# Reading a minibinder's interface with a Paenibacillus protein

The target is a putative transcriptional regulator from Paenibacillus, or possibly one domain of it: MQTNEIGASTAVRSIILSLQPTPYGQMLAGSKKYEFRRKFMKAPVRAFIYVSSPVKAIRAYVEFDAPIVDAPERLGRLAEQEGTGTIESIVTYFAGLEQGYALPVRTIREIEPMPLEELRDAYRFTAPQSYCRLSAYPGLGHALFKRLHETDKALERPTEA

The starting minibinder has 63 residues: MLSYEEQYQELLREARRMGYSEAQQEAMARQLASLSMEEKVRKLRGILQFYRDKFGPGFKPRE

A model of the two together, with the target as the first chain:
């Protein structure tokens, strides 16, 4: 029997990760290159992004590289450099921790939105406080990756000779 | 009209209501300690706004 996350698996973990609209918009625009979390897996992840109220939908697919694990002040400098935070705000967020996590955004791709109503009705979905494993919702991963594939095909439609 | 001291204390009460931990409140205080009261107010408003942007009005920053 294959273990899921722990140990020998070579598969990249797939998750659903919650973002507020402002940081989501910054990420989509390319100005937000890091997502800061107090605790996270020390490995790359594939994440479908649930964007919170008022959006209330899964809107995007993001590939995060393995996190930078470092002291809060050094992570705060990353936030200042990209203009998405200050040292003060980041150090406050990480208070009580010797190290925090900065998840580098490798790619971001919008998908056809799946609104919260559909998520609830079809998958009994509850938006995570931070993130959850995609495997917690049977069938949802297939549906979301299908949307991603359809989005990629639409973007590949050529207009050049 | 509230003095800067009164504004600062109200912002600290707001941080507590938003669910900032004791460690986070201590970190706020340490980072702002050398600033004028006017600057403390301005910086603390910025910290709280960053948190609202990151977590939304109903999310508690427990961990």
């Amino acid at each position: 029997m294959q273990t899921n996350e722990i140990g020998a698996s070579t598969a990249v973990r797939s998750i659903i990760l919650s973002l507020q609209p402002t940081p989501y918009g910054q990420m989509l625009a390319g100005s937000k290159k890091y997502e800061f979390r107090r605790k996270f897996m020390k490995a790359p992840v594939r994440a479908f992004i649930y964007v919170s109220s008022p959006v209330k939908a899964i809107r995007a697919y993001v590939e995060f590289d393995a996190p930078i694990v470092d002291a809060p002040e050094r992570l705060g400098r990353l936030a200042e450099q990209e203009g998405t935070g200050t040292i003060e705000s980041i150090v406050t967020y990480f208070a009580g921790l010797e190290q925090g996590y900065a998840l580098p955004v490798r790619t971001i791709r919008e998908i056809e939105p799946m609104p919260l109503e559909e998520l609830r009705d079809a998958y009994r979905f509850t938006a995570p406080q931070s993130y959850c494993r995609l495997s917690a919702y049977p069938g949802l991963g297939h549906a979301l990756f299908k949307r991603l594939h359809e989005t990629d095909k639409a973007l590949e439609r050529p207009t050049e000779a | 009209m509230l003095s800067y001291e009164e504004q600062y204390q109200e912002l600290l009460r707001e941080a507590r209501r938003m669910g900032y931990s004791e460690a986070q409140q201590e970190a706020m205080a340490r980072q702002l300690a050398s600033l004028s009261m006017e600057e403390k107010v301005r910086k603390l408003r910025g910290i709280l706004q960053f948190y609202r942007d990151k977590f939304g009005p109903g999310f508690k920053p427990r961990e």

The site centers on a target helix running from Ile87 to Tyr93. The binder's second and third helices lie against it, and its later residues also reach the target's Gln20, Thr22, Gln129 and the strand carrying Glu35. All structures and binding outcomes here are computed predictions, not measurements. Each design is compared with the working design, the best one so far.

## The binder's tail and the contacts around target Glu88

Phe59, in the binder's tail, only grazes the target's Gln129. What would you expect from p.Phe59Gln? Expect much stronger binding; this becomes the working design. Gln59 makes no consistent target contact here, so contacts don't explain the gain. A polar side chain may simply suit an exposed loop.

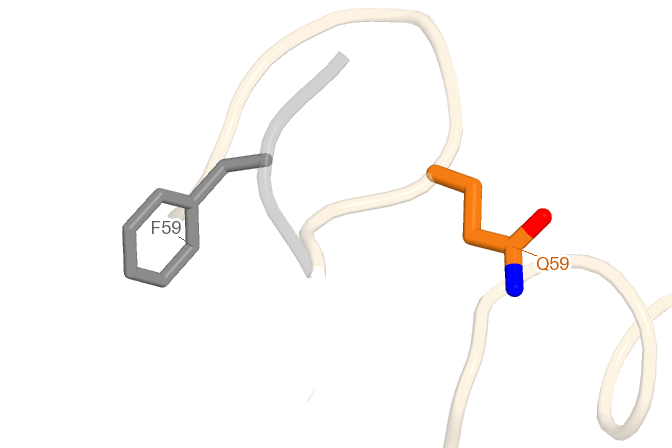
The p.Phe59Gln change, with the old binder overlaid on the new pose, the old side chain gray and the new one orange; target residues, blue in close-ups, are too distant to appear. Each close-up shows one of several predicted models, with close polar atoms joined by dashes; only those that persist from model to model count as bonds in the text.

On the binder's third helix, Lys43 rests against target Glu88 and forms a salt bridge with it. Would p.Lys43Ile be a step backward? Yes, predicted binding worsens sharply. No reliable bound arrangement emerges, plausibly because isoleucine cannot pair with the glutamate's charge.

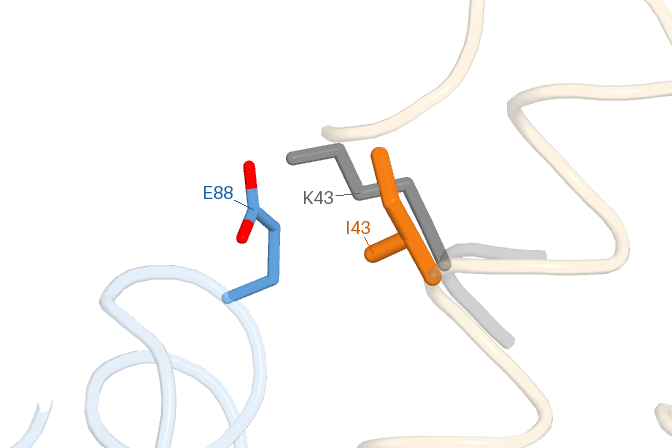
The p.Lys43Ile variant overlaid on the earlier pose, beside target Glu88.

Gln31, on the binder's second helix, touches the target's Glu88 and Val91 and hydrogen-bonds to Thr92 and the Glu88 backbone. After p.Gln31Arg, how well does the design bind? Far less well, by prediction. Arg31 keeps Val91 and forms a salt bridge with target Glu73, but both hydrogen bonds vanish, as does one from binder Gln24 to the target's Tyr93 backbone. The new charge pair apparently cannot replace them.

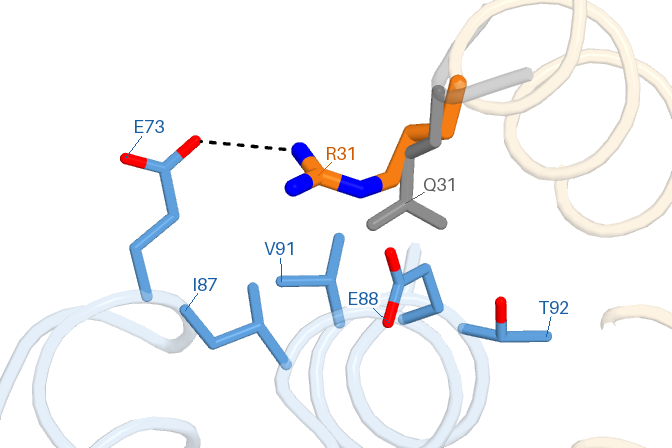
The p.Gln31Arg change among target Glu73, Ile87, Glu88, Val91 and Thr92.

## Along the target helix

The binder's loop residue Tyr20 leans on target Thr92. Which binds more strongly, p.Tyr20Phe or the working design? The variant is predicted stronger and is carried forward. Phe20 still meets Thr92. Binder Tyr51 gains packing against Thr92 and hydrogen bonds to the target backbone at Thr92 and Tyr93, while binder Phe50 loses Tyr93. Removing the hydroxyl may let the neighborhood settle differently.

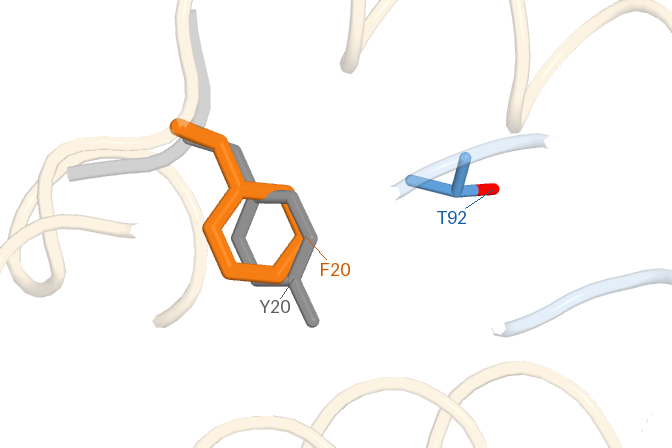
The p.Tyr20Phe change beside target Thr92.

Just past the binder's third helix, Phe55 lies against target Tyr93, and its backbone hydrogen-bonds to target Gln20. What should we expect from p.Phe55Ile? Expect much weaker binding. The binder cannot be placed with confidence, suggesting that a branched side chain is a poor substitute for a ring beside Tyr93.

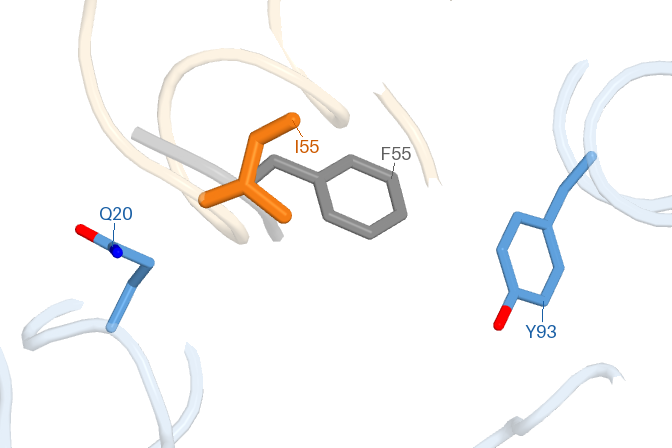
The p.Phe55Ile variant on the earlier pose, with target Gln20 and Tyr93.

Ala27, on the binder's second helix, lightly brushes the target's Val91, Thr92 and Ala95. Would p.Ala27Leu set the binder back? Yes, predicted binding falls steeply. No convincing complex forms in the model; leucine probably needs more room than these closely spaced helices allow.

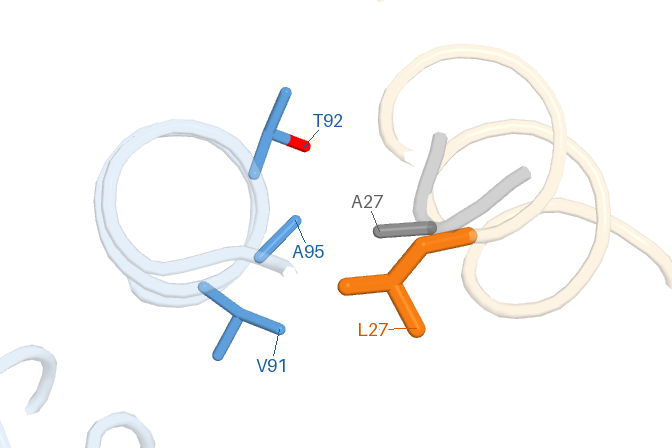
The p.Ala27Leu variant on the earlier pose, facing target Val91, Thr92 and Ala95.

Phe50, on the binder's third helix, covers the target's Gly85, Ser89 and Ile90. How does binding fare after p.Phe50Ser? It is predicted to be far weaker, and the binder's placement becomes uncertain. Small, polar serine would presumably leave this patch uncovered.

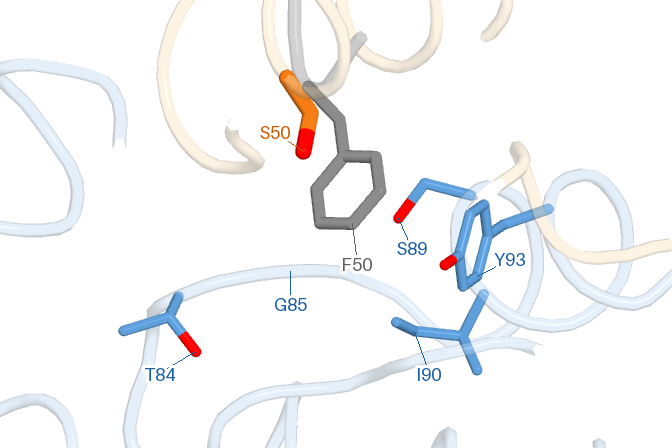
The p.Phe50Ser variant on the earlier pose, near target Gly85, Ser89, Ile90 and Tyr93.

Met28, on the binder's second helix, sits against target Thr92. Which ranks higher, p.Met28Gln or the working design? The working design has much stronger predicted binding. Gln28 scarcely reaches Thr92. Since the side chains are similar in length, added polarity is the likelier problem.

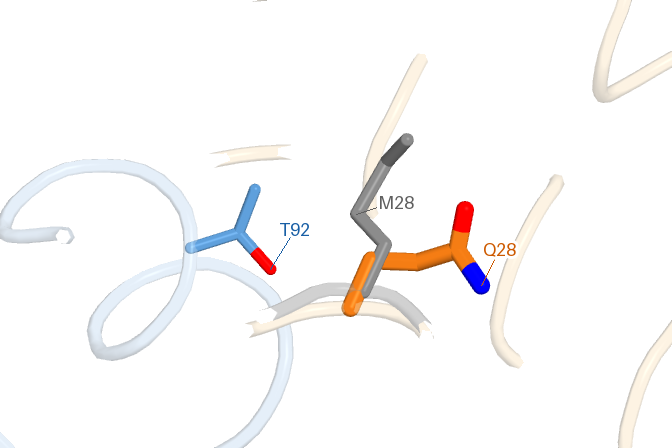
The p.Met28Gln change beside target Thr92.

Binder Met28 therefore still meets target Thr92. What would you expect from p.Met28Ile? Expect stronger binding, and this change is kept. Ile28 retains the contact, although binder Tyr51 loses its Thr92 packing and both hydrogen bonds to the target backbone. Contacts alone don't explain the gain; a less flexible hydrophobic side chain may help.

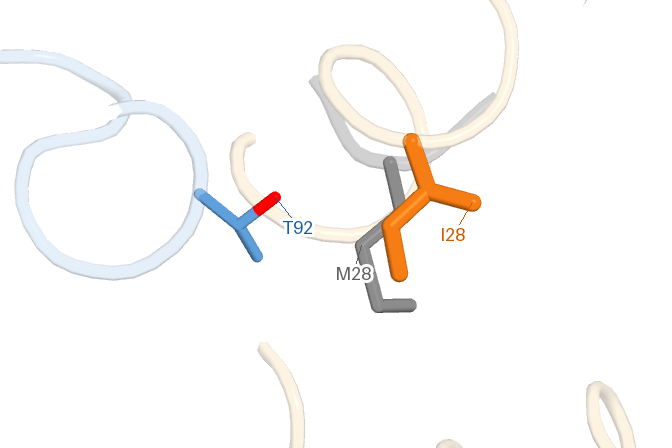
The p.Met28Ile change beside target Thr92.

## The face of the binder's third helix

Binder Lys43 still makes its salt bridge with target Glu88. Would p.Lys43Gly be a step backward? Yes, a large one in predicted binding, leaving no dependable pose. Glycine may loosen the helix, but it shares a simpler likely fault with isoleucine: no positive charge.

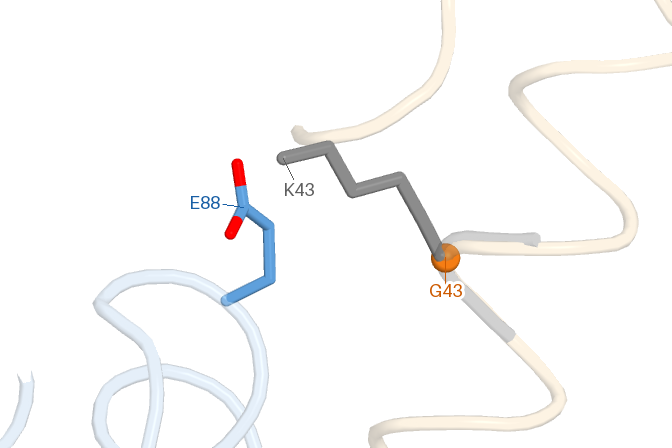
The p.Lys43Gly variant on the earlier pose, beside target Glu88.

Binder Ile47 nestles against the target's Glu88, Ser89 and Thr92. After p.Ile47His, how well does the design bind? Much less well, the model predicts. His47 loses Thr92, binder Lys43 loses Glu88, and binder Gln31 loses Val91, although binder Tyr51 regains some contacts. The larger, polar ring seems to disturb its neighbors.

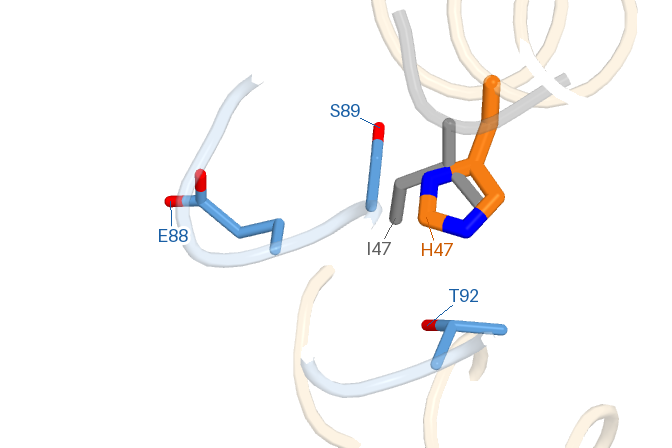
The p.Ile47His change with target Glu88, Ser89 and Thr92.

With binder Ile47 still on those target residues, how does p.Ile47Val rank against the working design? They look equivalent in predicted binding, so isoleucine stays. Val47 reaches the same partners, suggesting that a smaller branched hydrophobic residue is enough.

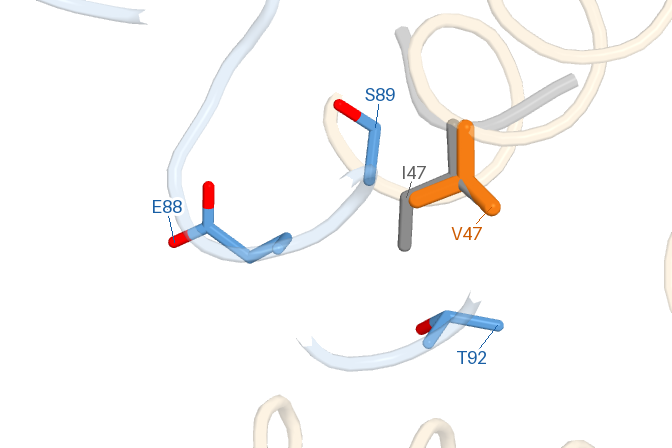
The p.Ile47Val change with target Glu88, Ser89 and Thr92.

Binder Phe50 still spans the target's Gly85, Ser89 and Ile90. What would p.Phe50Ile do? Expect far weaker binding. The model finds no trustworthy placement, so hydrophobicity alone seems insufficient here.

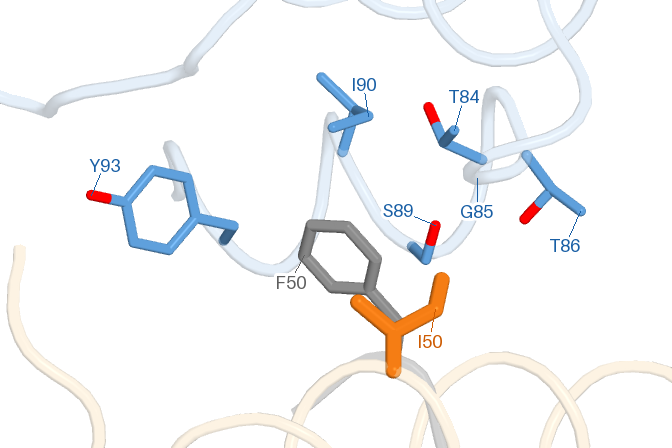
The p.Phe50Ile variant on the earlier pose, near target Gly85, Thr86, Ser89 and Ile90.

## The third helix and the loop beyond it

Pro57, in the binder's tail, has no lasting contact with the target. Would p.Pro57Asn be a step backward? No, predicted binding more or less stands still, and proline stays. Asn57 finds no steady partner either, which probably explains the indifference.

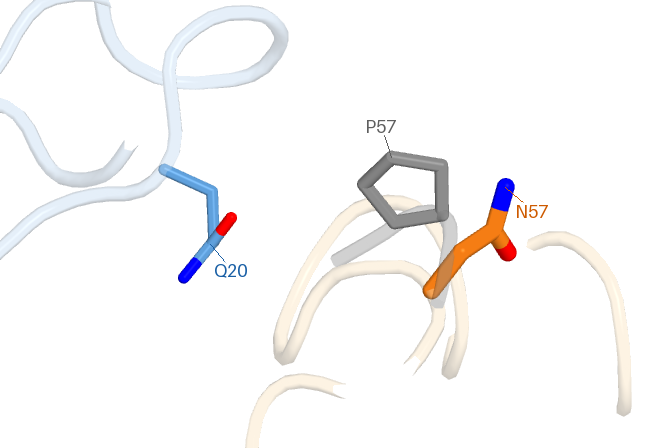
The p.Pro57Asn change with target Gln20.

In the working design, Tyr51 on the binder's third helix lacks a consistent target contact. How well does p.Tyr51Phe bind? Better, by prediction, and it becomes the working design. Phe51 settles against the target's Thr92 and Tyr93, perhaps because the ring no longer has a hydroxyl to accommodate.

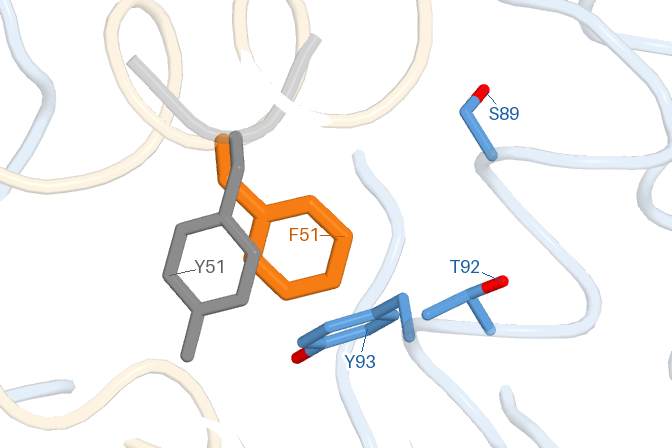
The p.Tyr51Phe change with target Ser89, Thr92 and Tyr93.

Next door, binder Phe50 lies over the target's Gly85, Ser89 and Ile90. Which binds more strongly, p.Phe50Leu or the working design? The working design, by a wide predicted margin. Like serine and isoleucine, leucine yields no reliable complex. The surface beside the glycine likely needs a broad, flat ring.

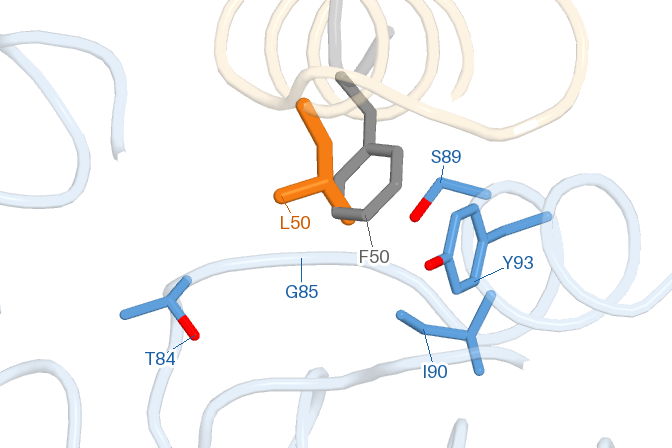
The p.Phe50Leu variant on the earlier pose, near target Gly85, Ser89, Ile90 and Tyr93.

Glu63, at the tip of the binder's tail, touches target Ser130. What would you expect from p.Glu63Phe? Expect much weaker binding. Phe63 meets target Arg38 instead, and binder Phe50, Asp53 and Arg62 gain contacts. However, binder Phe20 and Gln24 lose target Thr92, and binder Ala23 loses target Ala95. The new ring may tip the binder away from that end of the helix.

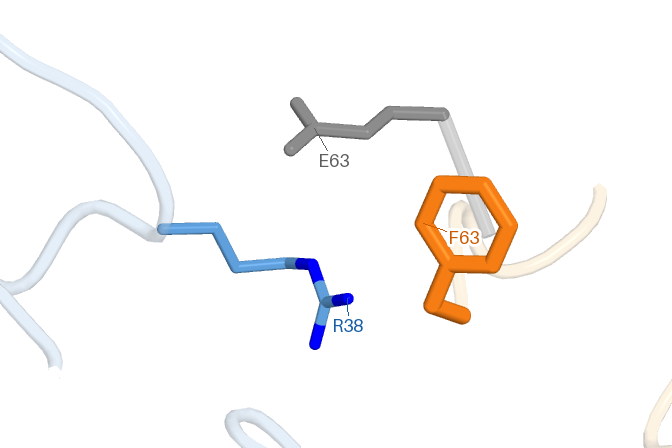
The p.Glu63Phe change beside target Arg38, with the old binder overlaid on the new pose.

Binder Phe51 now touches the target's Thr92 and Tyr93. Would p.Phe51Ile lose ground? Yes, predicted binding is far worse. Ile51 keeps only Tyr93, and binder Gln59 loses a hydrogen bond to target Gln20. Isoleucine apparently cannot span the same surface.

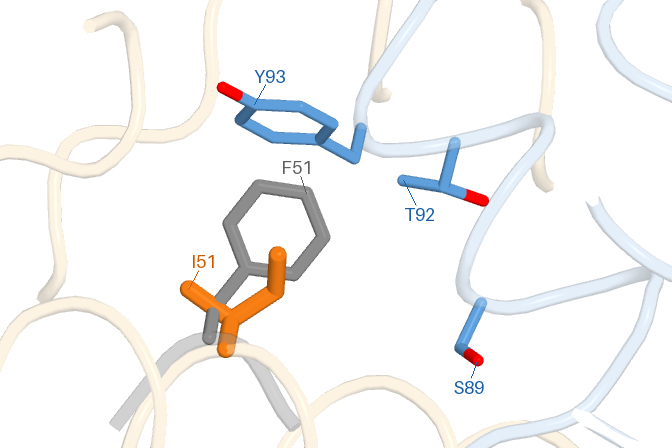
The p.Phe51Ile change with target Ser89, Thr92 and Tyr93.

## What this surface asks of a binder

The best design is p.Tyr20Phe/p.Met28Ile/p.Tyr51Phe/p.Phe59Gln, with a confidently modeled interface and far better predicted binding than the start: MLSYEEQYQELLREARRMGFSEAQQEAIARQLASLSMEEKVRKLRGILQFFRDKFGPGQKPRE

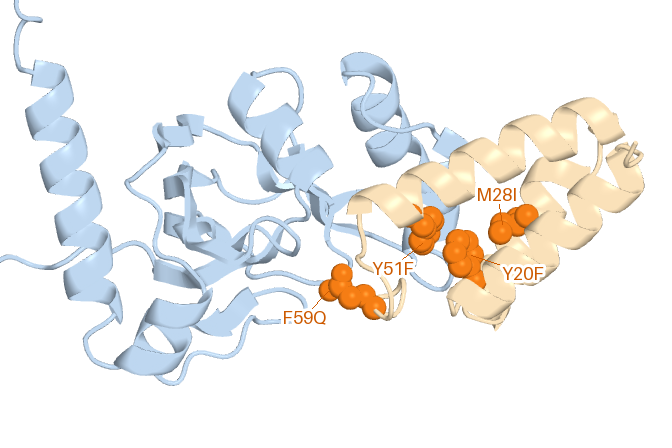
The whole final complex, with the target pale blue, the binder pale orange and side chains that differ from the start as orange spheres.

The predictions favor a closely fitted, nonpolar face against the target helix. On the binder, that means phenylalanine over tyrosine at 20 and 51, isoleucine at 28, and isoleucine or valine at 47, all gathered around target Thr92. They also favor keeping the rings of binder Phe50, over target Gly85, and Phe55, beside target Tyr93, along with a small residue at 27.

The favored polar anchors are the binder's Lys43, paired with target Glu88, and Gln31, hydrogen-bonded to the target helix. In the tail, the predictions prefer Gln59 and Glu63 to phenylalanine, and accept proline or asparagine at 57. They argue against aliphatic replacements for the rings at 50, 51 and 55, polar residues at 28 or 47, added bulk at 27 or 31, and loss of the charge at 43.